The target is a YCII-related domain-containing protein.

Target sequence: MKYVLYYQSAPDVLEKAPIHGPAHRAYWREFLKNGSLLMIGPFANPEEGAMGIFTTREAAEAFAKEDPFVLNGVVTNWLVREWCECVIPE

Starting nanobody, numbered sequentially along its chain: QVQLVESGGGLVQAGGSLRLSCAASGSPISDYSAGWYRQAPGKQREVVATSSSLGFLYYADSVKGRFTISRDNDKNTVDLQMNNLKPEDTADYYCRAVVTKDRRKTDEYWGQGTQVTVSS

Computed backbone of the complex, before any changes:
């Protein structure tokens, strides 16, 4: 079981994301270091949003609440979904 | 629901130090992500330093190693110690408090600002 944080991009995400990118990267590096964040990135078209994969719901929600992208309006909404990942056995 | 009042700005020579203080009232500053921002004439407002309610610190590259943000929850303040000041640090400095109430609502509060002028 993984927890996927989905971000909804602001209409001006292409303008705002470069401005707040350095703070956002410093922020998710801390969650990557403590092991609660597994993967993160925007969709290929950043106007479609972004996602991050977390080990717990609590970590995903705590991440979103203080993410510089949320606090500075780069993203306008977020939600967490429970993801039942499939493993292809060898 | 929080009011912020900045103080400590003024005129200082290059290489000098200033301490800015942001006094919060109406709510505990510990409930907020708090930070200092600045705006020089003709430029966009930029982040200087932030202290999240969870303890994460961020500094802009231009101030790293020279500026230190700190909280005093007993005094309900967020301070910015500015050392080795440079003329390019000249700006209006603003305190900001922000909290995410739910996934669609972020409450944001600003002080009135304090002017810092660094002469060469």
């Amino acid at each position: 079981m993984k927890y996927v944080l989905y971000y909804q991009s602001a209409p001006d995400v292409l303008e705002k994301a470069p401005i707040h990118g350095p703070a956002h990267r410093a922020y998710w590096r801390e969650f990557l270091k403590n092991g609660s964040l597994l993967m993160i990135g925007p969709f290929a078209n950043p106007e479609e949003g972004a996602m991050g994969i977390f080990t717990t719901r609590e970590a995903a929600e705590a991440f979103a609440k203080e993410d510089p992208f949320v606090l500075n309006g780069v993203v306008t909404n977020w939600l967490v979904r429970e993801w039942c990942e499939c493993v292809i056995p060898e | 629901q929080v009011q912020l009042v900045e103080s400590g700005g003024g005129l200082v020579q290059a290489g000098g130090s200033l301490r800015l203080s942001c006094a919060a009232s109406g709510s505990p500053i510990s409930d907020y992500s708090a930070g200092w921002y600045r705006q020089a004439p003709g430029k966009q407002r930029e982040v200087v330093a932030t202290s999240s309610s969870l303890g994460f610190l961020y500094y802009a590259d231009s101030v790293k190693g020279r500026f230190t943000i700190s909280r005093d929850n007993d005094k309900n303040t967020v301070d910015l110690q500015m050392n080795n000041l440079k003329p390019e640090d000249t700006a209006d400095y603003y305190c900001r408090a922000v909290v995410t109430k739910d996934r669609r609502k972020t409450d944001e509060y600003w002080g009135q600002g304090t002017q810092v002028t660094v002469s060469s």

Nothing here is measured in a laboratory: all structures are computed, and each effect is judged from the predicted interface.

## Trial 1: Y58M

The binder's Tyr58, in CDR2, rests against the target's helical Pro22, Ala23 and Ala26. Substituting methionine brings a large predicted loss, and the variant cannot be placed reliably. These small residues probably suit a broad, rigid ring better than a flexible chain.

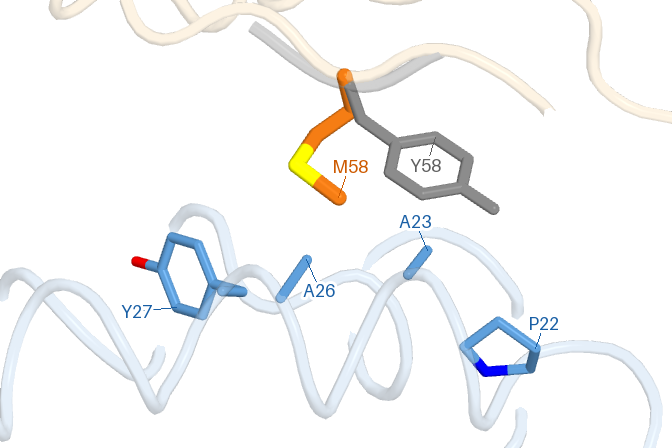
Y58M overlaid on the earlier pose near Pro22, Ala23 and Ala26, with the old side chain gray, the new one orange and target residues blue. These views use one predicted model apiece and draw its polar contacts as dashes; the description keeps to bonds found in a majority of the models.

## Trial 2: F56Y and Y58F

This pair moves a hydroxyl from Tyr58 to neighboring Phe56, which lies against the target's Tyr27 and Glu30. It is predicted to be neutral and is not kept. Phe58 retains the tyrosine's partners and Tyr56 adds target Phe31, while binder Leu54 leaves target Glu66. At 58, the ring seems to matter more than the hydroxyl.

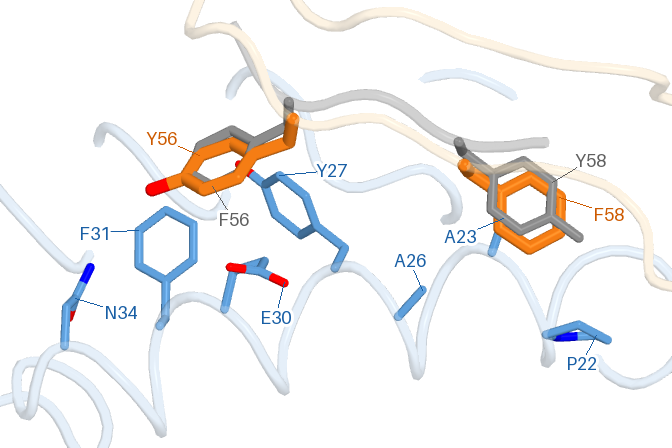
F56Y and Y58F beside target Pro22, Ala23, Ala26, Tyr27, Glu30 and Phe31.

## Trial 3: F56K and Y58V

Both CDR2 rings covering the target from Pro22 to Glu30 are replaced, by lysine and valine. The variant ranks far worse, with no dependable binding geometry. Lost aromatic surface is a likely cause, though the two effects cannot be separated.

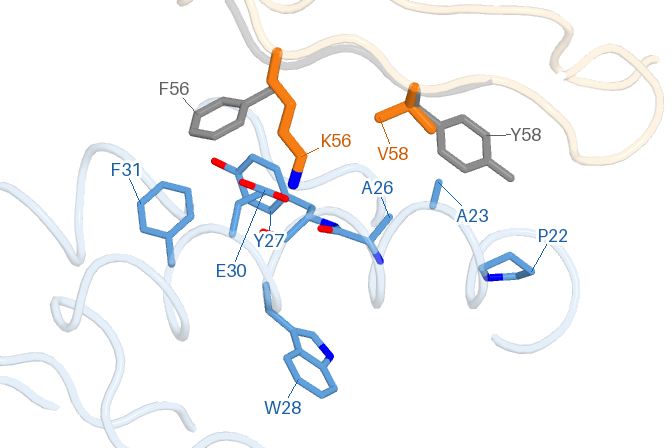
F56K and Y58V overlaid on the earlier pose near target Pro22, Ala23, Tyr27 and Glu30.

## Trial 4: R104F and T106I

In CDR3, Arg104 leans on the target's strand residue Asn77, and Thr106 grazes its Val70 and Leu71. Making both hydrophobic yields a predicted gain and a new running best. Phe104 stays against Asn77, Ile106 settles onto Leu71, and binder Arg103 gains a hydrogen bond to the backbone of target Trp78. Better nonpolar packing may be responsible, but neither substitution can be credited alone.

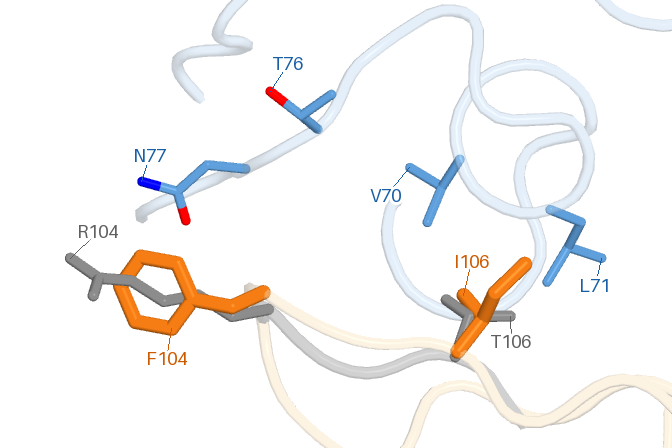
R104F and T106I with target Val70, Leu71, Thr76 and Asn77.

## Trial 5: S33V

Ser33, in CDR1, only brushes the target's Glu66 and Leu71. Valine here is predicted to be beneficial and joins the running best. It makes fuller contact with both, probably filling space that serine leaves open.

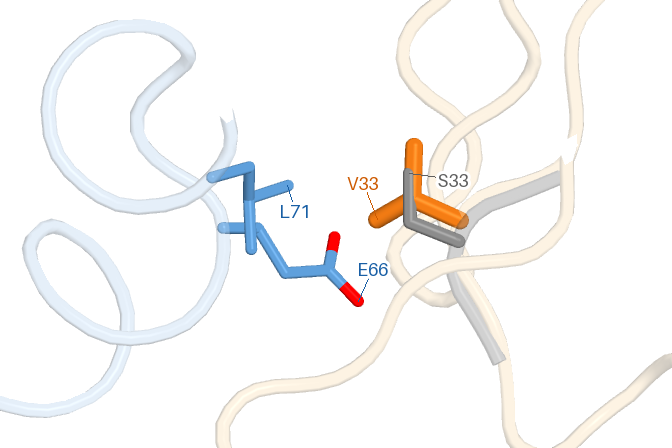
S33V with target Glu66 and Leu71.

## Trial 6: S52D, R96Q and I106L

Binder Ser52 hydrogen-bonds to target Glu66, Arg96 bonds to Asn72 and the Leu71 backbone, and Ile106 touches Leu71. Changing them together causes a large predicted loss and leaves the docking uncertain. Aspartate could repel Glu66, and glutamine may be too short to replace arginine.

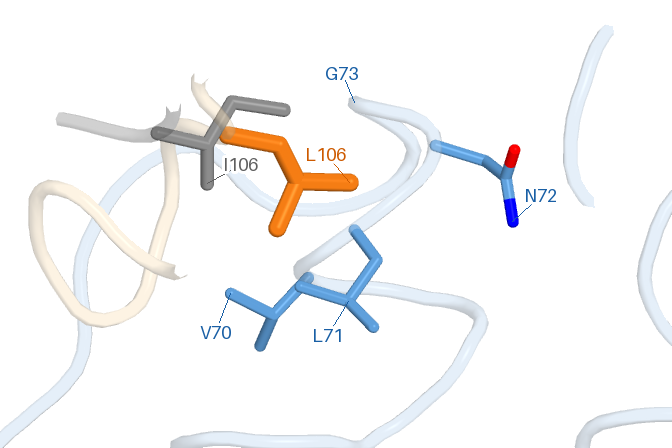
I106L overlaid on the earlier pose near target Val70, Leu71 and Asn72.

## Trial 7: L54R, V98A and F104D

Binder Leu54, Val98 and Phe104 contact the target's Glu66, Leu71 and Asn77, respectively. The variant ranks about level with the running best, which stands. Ala98 still reaches Leu71, but Arg54 and Asp104 only skim the target. The binder loses its Ser52 hydrogen bond and Arg103's bond to Trp78, while Thr100 gains a backbone-to-backbone bond with target Lys65. These changes may offset one another.

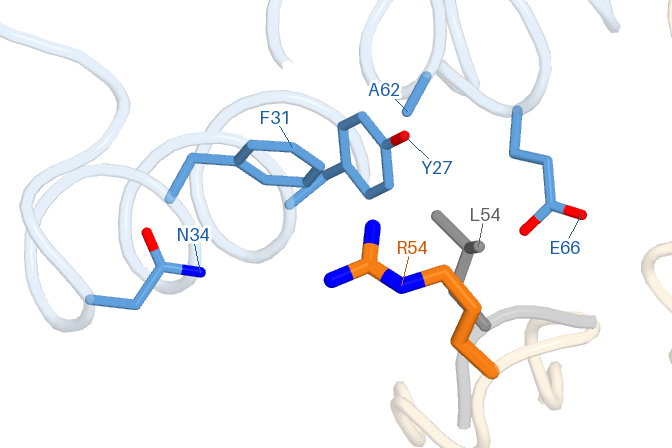
L54R near target Phe31, Ala62 and Glu66.

## Trial 8: S52N and R103Y

Ser52 bonds to target Glu66, while Arg103 bonds to Asn77 and the Trp78 backbone and also lies against Trp78. This pair is predicted to be strongly deleterious. Asn52 preserves a bond to Glu66, although Leu54 loses contact there. Tyr103 makes only glancing contact with Trp78, so losing arginine's hold on the strand is the likelier cause.

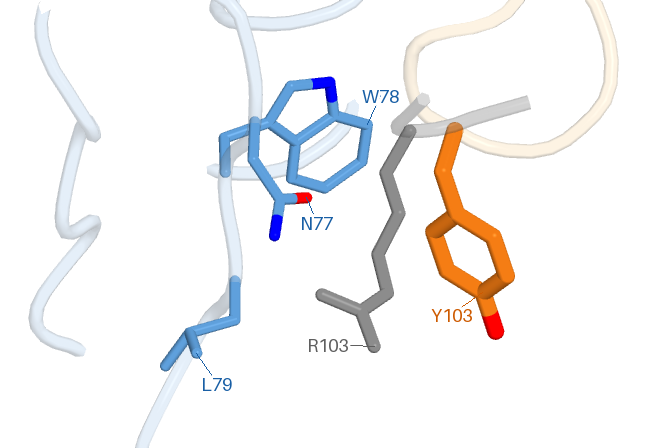
R103Y beside target Asn77, Trp78 and Leu79.

## Trial 9: S53A and Y58L

Ser53 bonds to target Glu66 through both backbone and side chain, and Tyr58 covers Pro22, Ala23 and Ala26. The result is a large predicted loss. Ala53 keeps only the backbone bond, and Leu58 reaches only Ala26. Both the missing hydroxyl and the missing ring may contribute.

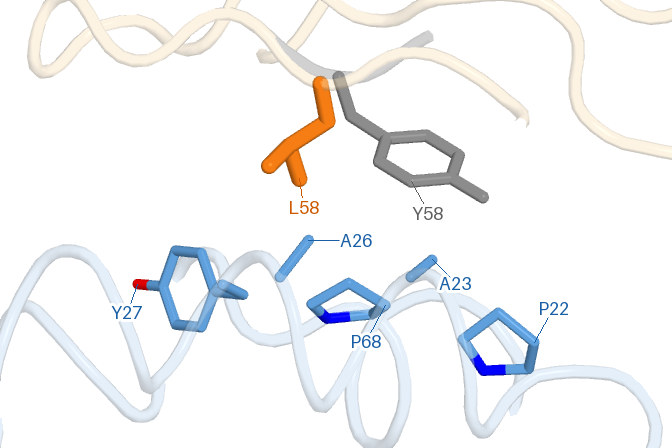
Y58L near target Pro22, Ala23 and Ala26.

## Trial 10: R96M, V98I and T100S

In CDR3, Arg96 bonds to target Leu71 and Asn72, Val98 touches Leu71, and Thr100 lies against Lys65 and bonds to its backbone. The variant ranks far worse, and its placement is unreliable. Methionine cannot donate arginine's hydrogen bonds, and isoleucine might crowd Leu71, but neither effect is isolated.

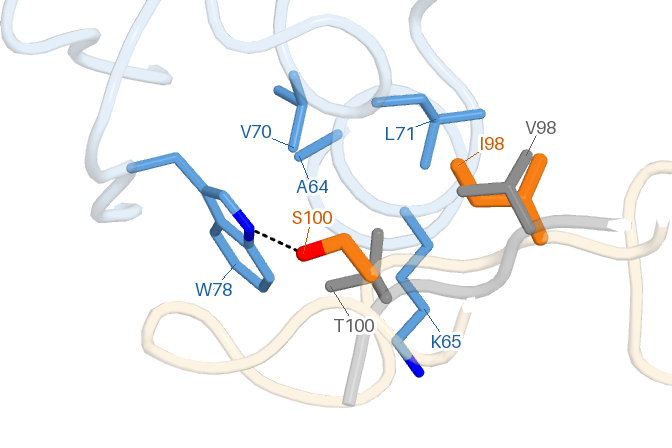
V98I and T100S near target Lys65, Val70 and Leu71.

## Trial 11: S53H, V98G and R103Y

These substitutions alter Ser53 at target Glu66, Val98 at Leu71, and Arg103 at Asn77 and Trp78. A large predicted loss follows, without a trustworthy complex. Tyr103 again accompanies a steep drop, though a bulky histidine or a flexible glycine could share the blame.

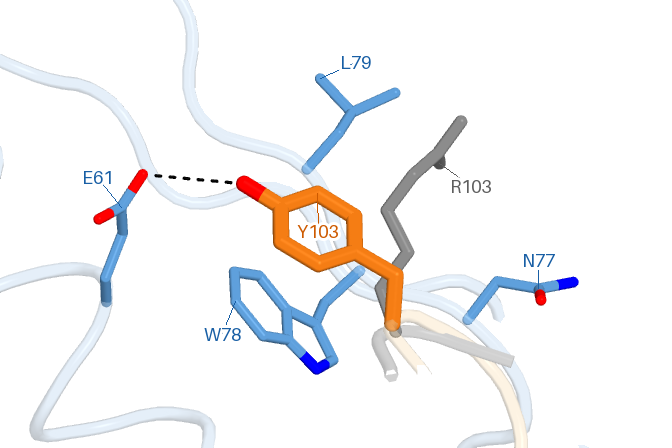
R103Y near target Asn77, Trp78 and Leu79.

## Trial 12: V33R and L54N

Binder Val33 and Leu54 both touch target Glu66, and Val33 also meets Leu71. The pair is predicted to be deleterious. Arg33 keeps both partners, reaches Pro68 and bonds to the Glu66 backbone, while binder Val99 and Thr100 gain contacts with Lys65. However, Asn54 has no stable partner and Ser52 loses its bond. The contacts do not clearly explain the loss, though arginine may be too bulky here.

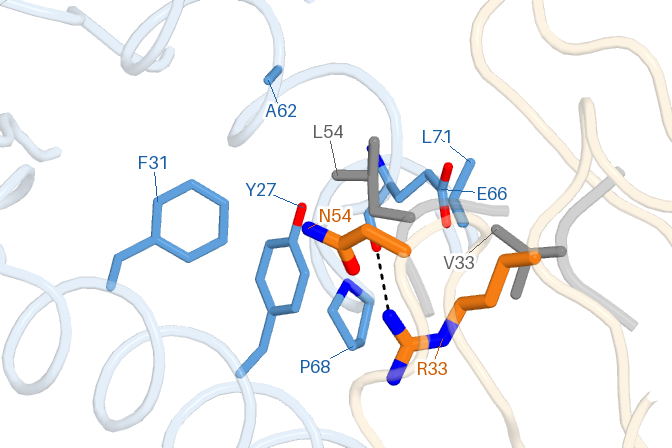
V33R and L54N near target Glu66, Pro68 and Leu71.

## Trial 13: S52I

Isoleucine replaces the serine at 52 that hydrogen-bonds to target Glu66. This ranks worse than the running best. Ile52 meets target Tyr27 instead, and Leu54 leaves Glu66. Because trial 7 loses the same bond without a net penalty, a bulky nonpolar group near the carboxylate may be the greater problem.

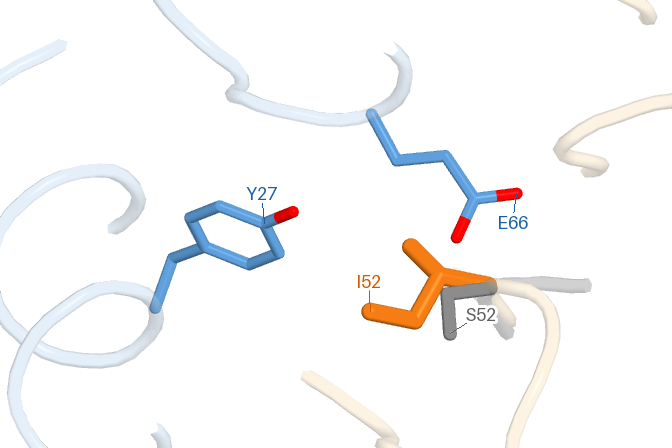
S52I with target Tyr27 and Glu66.

## Trial 14: S52D and Y58R

Charges replace Ser52, beside target Glu66, and Tyr58, over Pro22, Ala23 and Ala26. The predicted loss is large, and no convincing arrangement emerges. Acid facing acid and a charge on a nonpolar patch are both plausible causes.

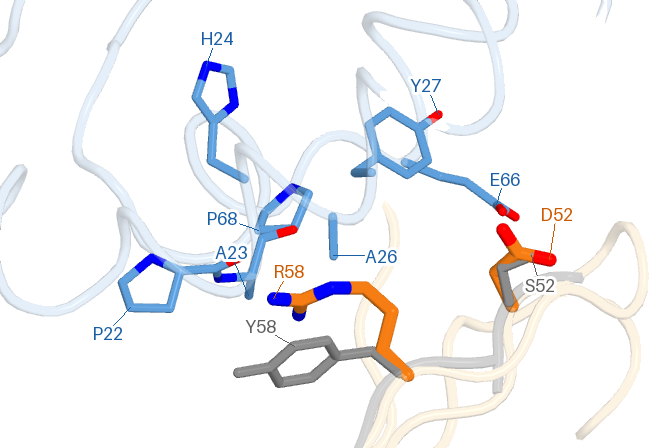
S52D and Y58R overlaid on the earlier pose near target Pro22, Ala23, Ala26 and Glu66.

## Trial 15: V98A and D102S

Val98 touches target Leu71, whereas Asp102 has no lasting partner. The substitutions are predicted to be neutral and are not carried forward. Ala98 maintains its contact, and Ser102 grazes target Trp78. Binder Val99 meets Lys65, and Thr100 meets Val70 and bonds backbone-to-backbone with Lys65, but Ser52 and Leu54 release Glu66. CDR3's gains may balance CDR2's losses.

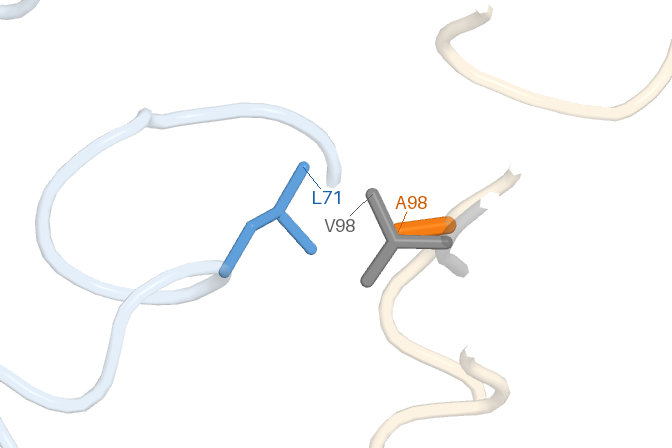
V98A beside target Leu71.

## Trial 16: V33T

Threonine puts a hydroxyl in place of a methyl on Val33, which contacts target Glu66 and Leu71. The ranking hardly moves, and valine stays. Thr33 keeps Leu71 and hydrogen-bonds to Glu66, while Leu54 loses its contact. The similar shape appears to serve equally well.

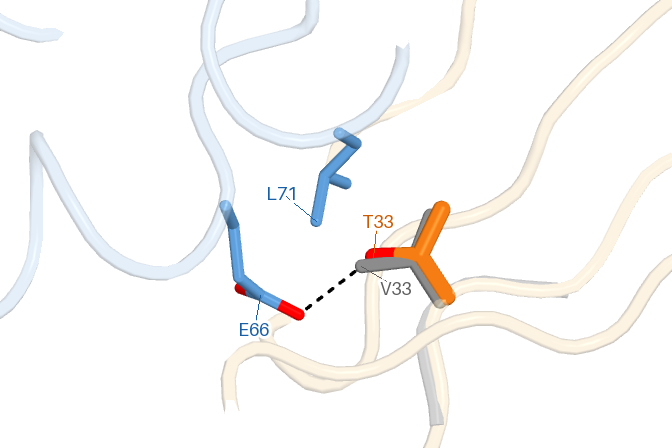
V33T with target Glu66 and Leu71.

## Trial 17: V33A, V98A and T100A

Alanine replaces Val33 at target Glu66 and Leu71, Val98 at Leu71, and Thr100 at Lys65. The combination brings a large predicted gain and becomes the running best. Ala33 retains Glu66, Ala98 retains Leu71, and Ala100 lies against Lys65 with a backbone-to-backbone bond. Binder Arg96 and Val99 gain packing against Leu71 and Lys65, respectively, while Ser52 and Leu54 let go of Glu66.

Smaller side chains may let CDR3 sit closer. Yet V98A and similar contacts appear in neutral variants, so the contacts do not fully explain the gain, and no single substitution earns the credit.

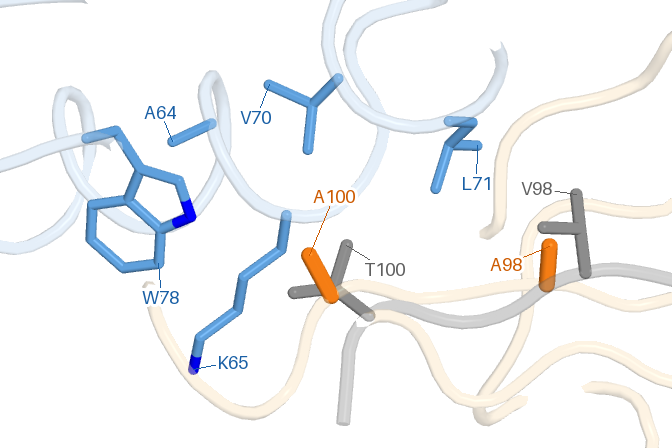
V98A and T100A near target Lys65, Val70 and Leu71.

## What the predictions favor

The overall best design carries S33A, V98A, T100A, R104F and T106I. It ranks far better than the start, with a confidently predicted interface.

Final sequence: QVQLVESGGGLVQAGGSLRLSCAASGSPISDYAAGWYRQAPGKQREVVATSSSLGFLYYADSVKGRFTISRDNDKNTVDLQMNNLKPEDTADYYCRAAVAKDRFKIDEYWGQGTQVTVSS

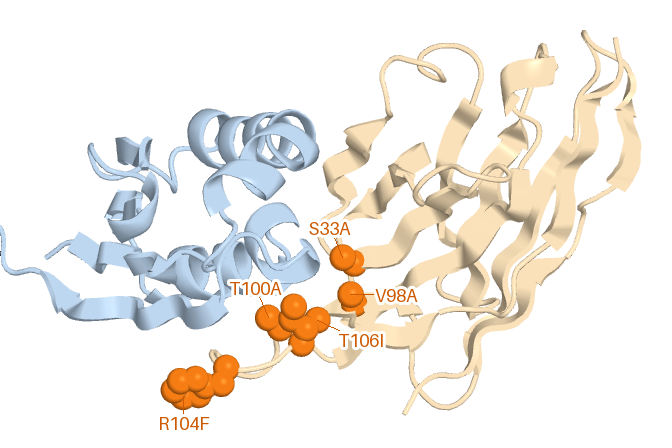
The final complex, with the target pale blue, the binder pale orange and side chains that differ from the start as orange spheres.

Against the target's surface from Pro22 to Phe31, the predictions favor aromatic rings at binder positions 56 and 58. The evidence is clearest at 58, where every nonaromatic replacement accompanies a large loss.

Target Glu66 is best served by the hydrogen bonds of binder Ser53, with a compact residue at 33 and serine at 52, although Ser52's own bond is dispensable. Isoleucine at 52 is disfavored, as are the combinations containing Asp52 or Arg33.

Along target Lys65, Val70 and Leu71, the favored arrangement has alanines at binder positions 98 and 100, alongside the alanine at 33, with Val99 and Ile106 supplying nonpolar contact. Phe104 covers target Asn77 but seems less essential.

Finally, the predictions favor keeping binder Arg96 for target Leu71 and Asn72, and Arg103 for Asn77 and Trp78. Every variant lacking either long hydrogen-bond donor ranks far worse, though each also carries other substitutions.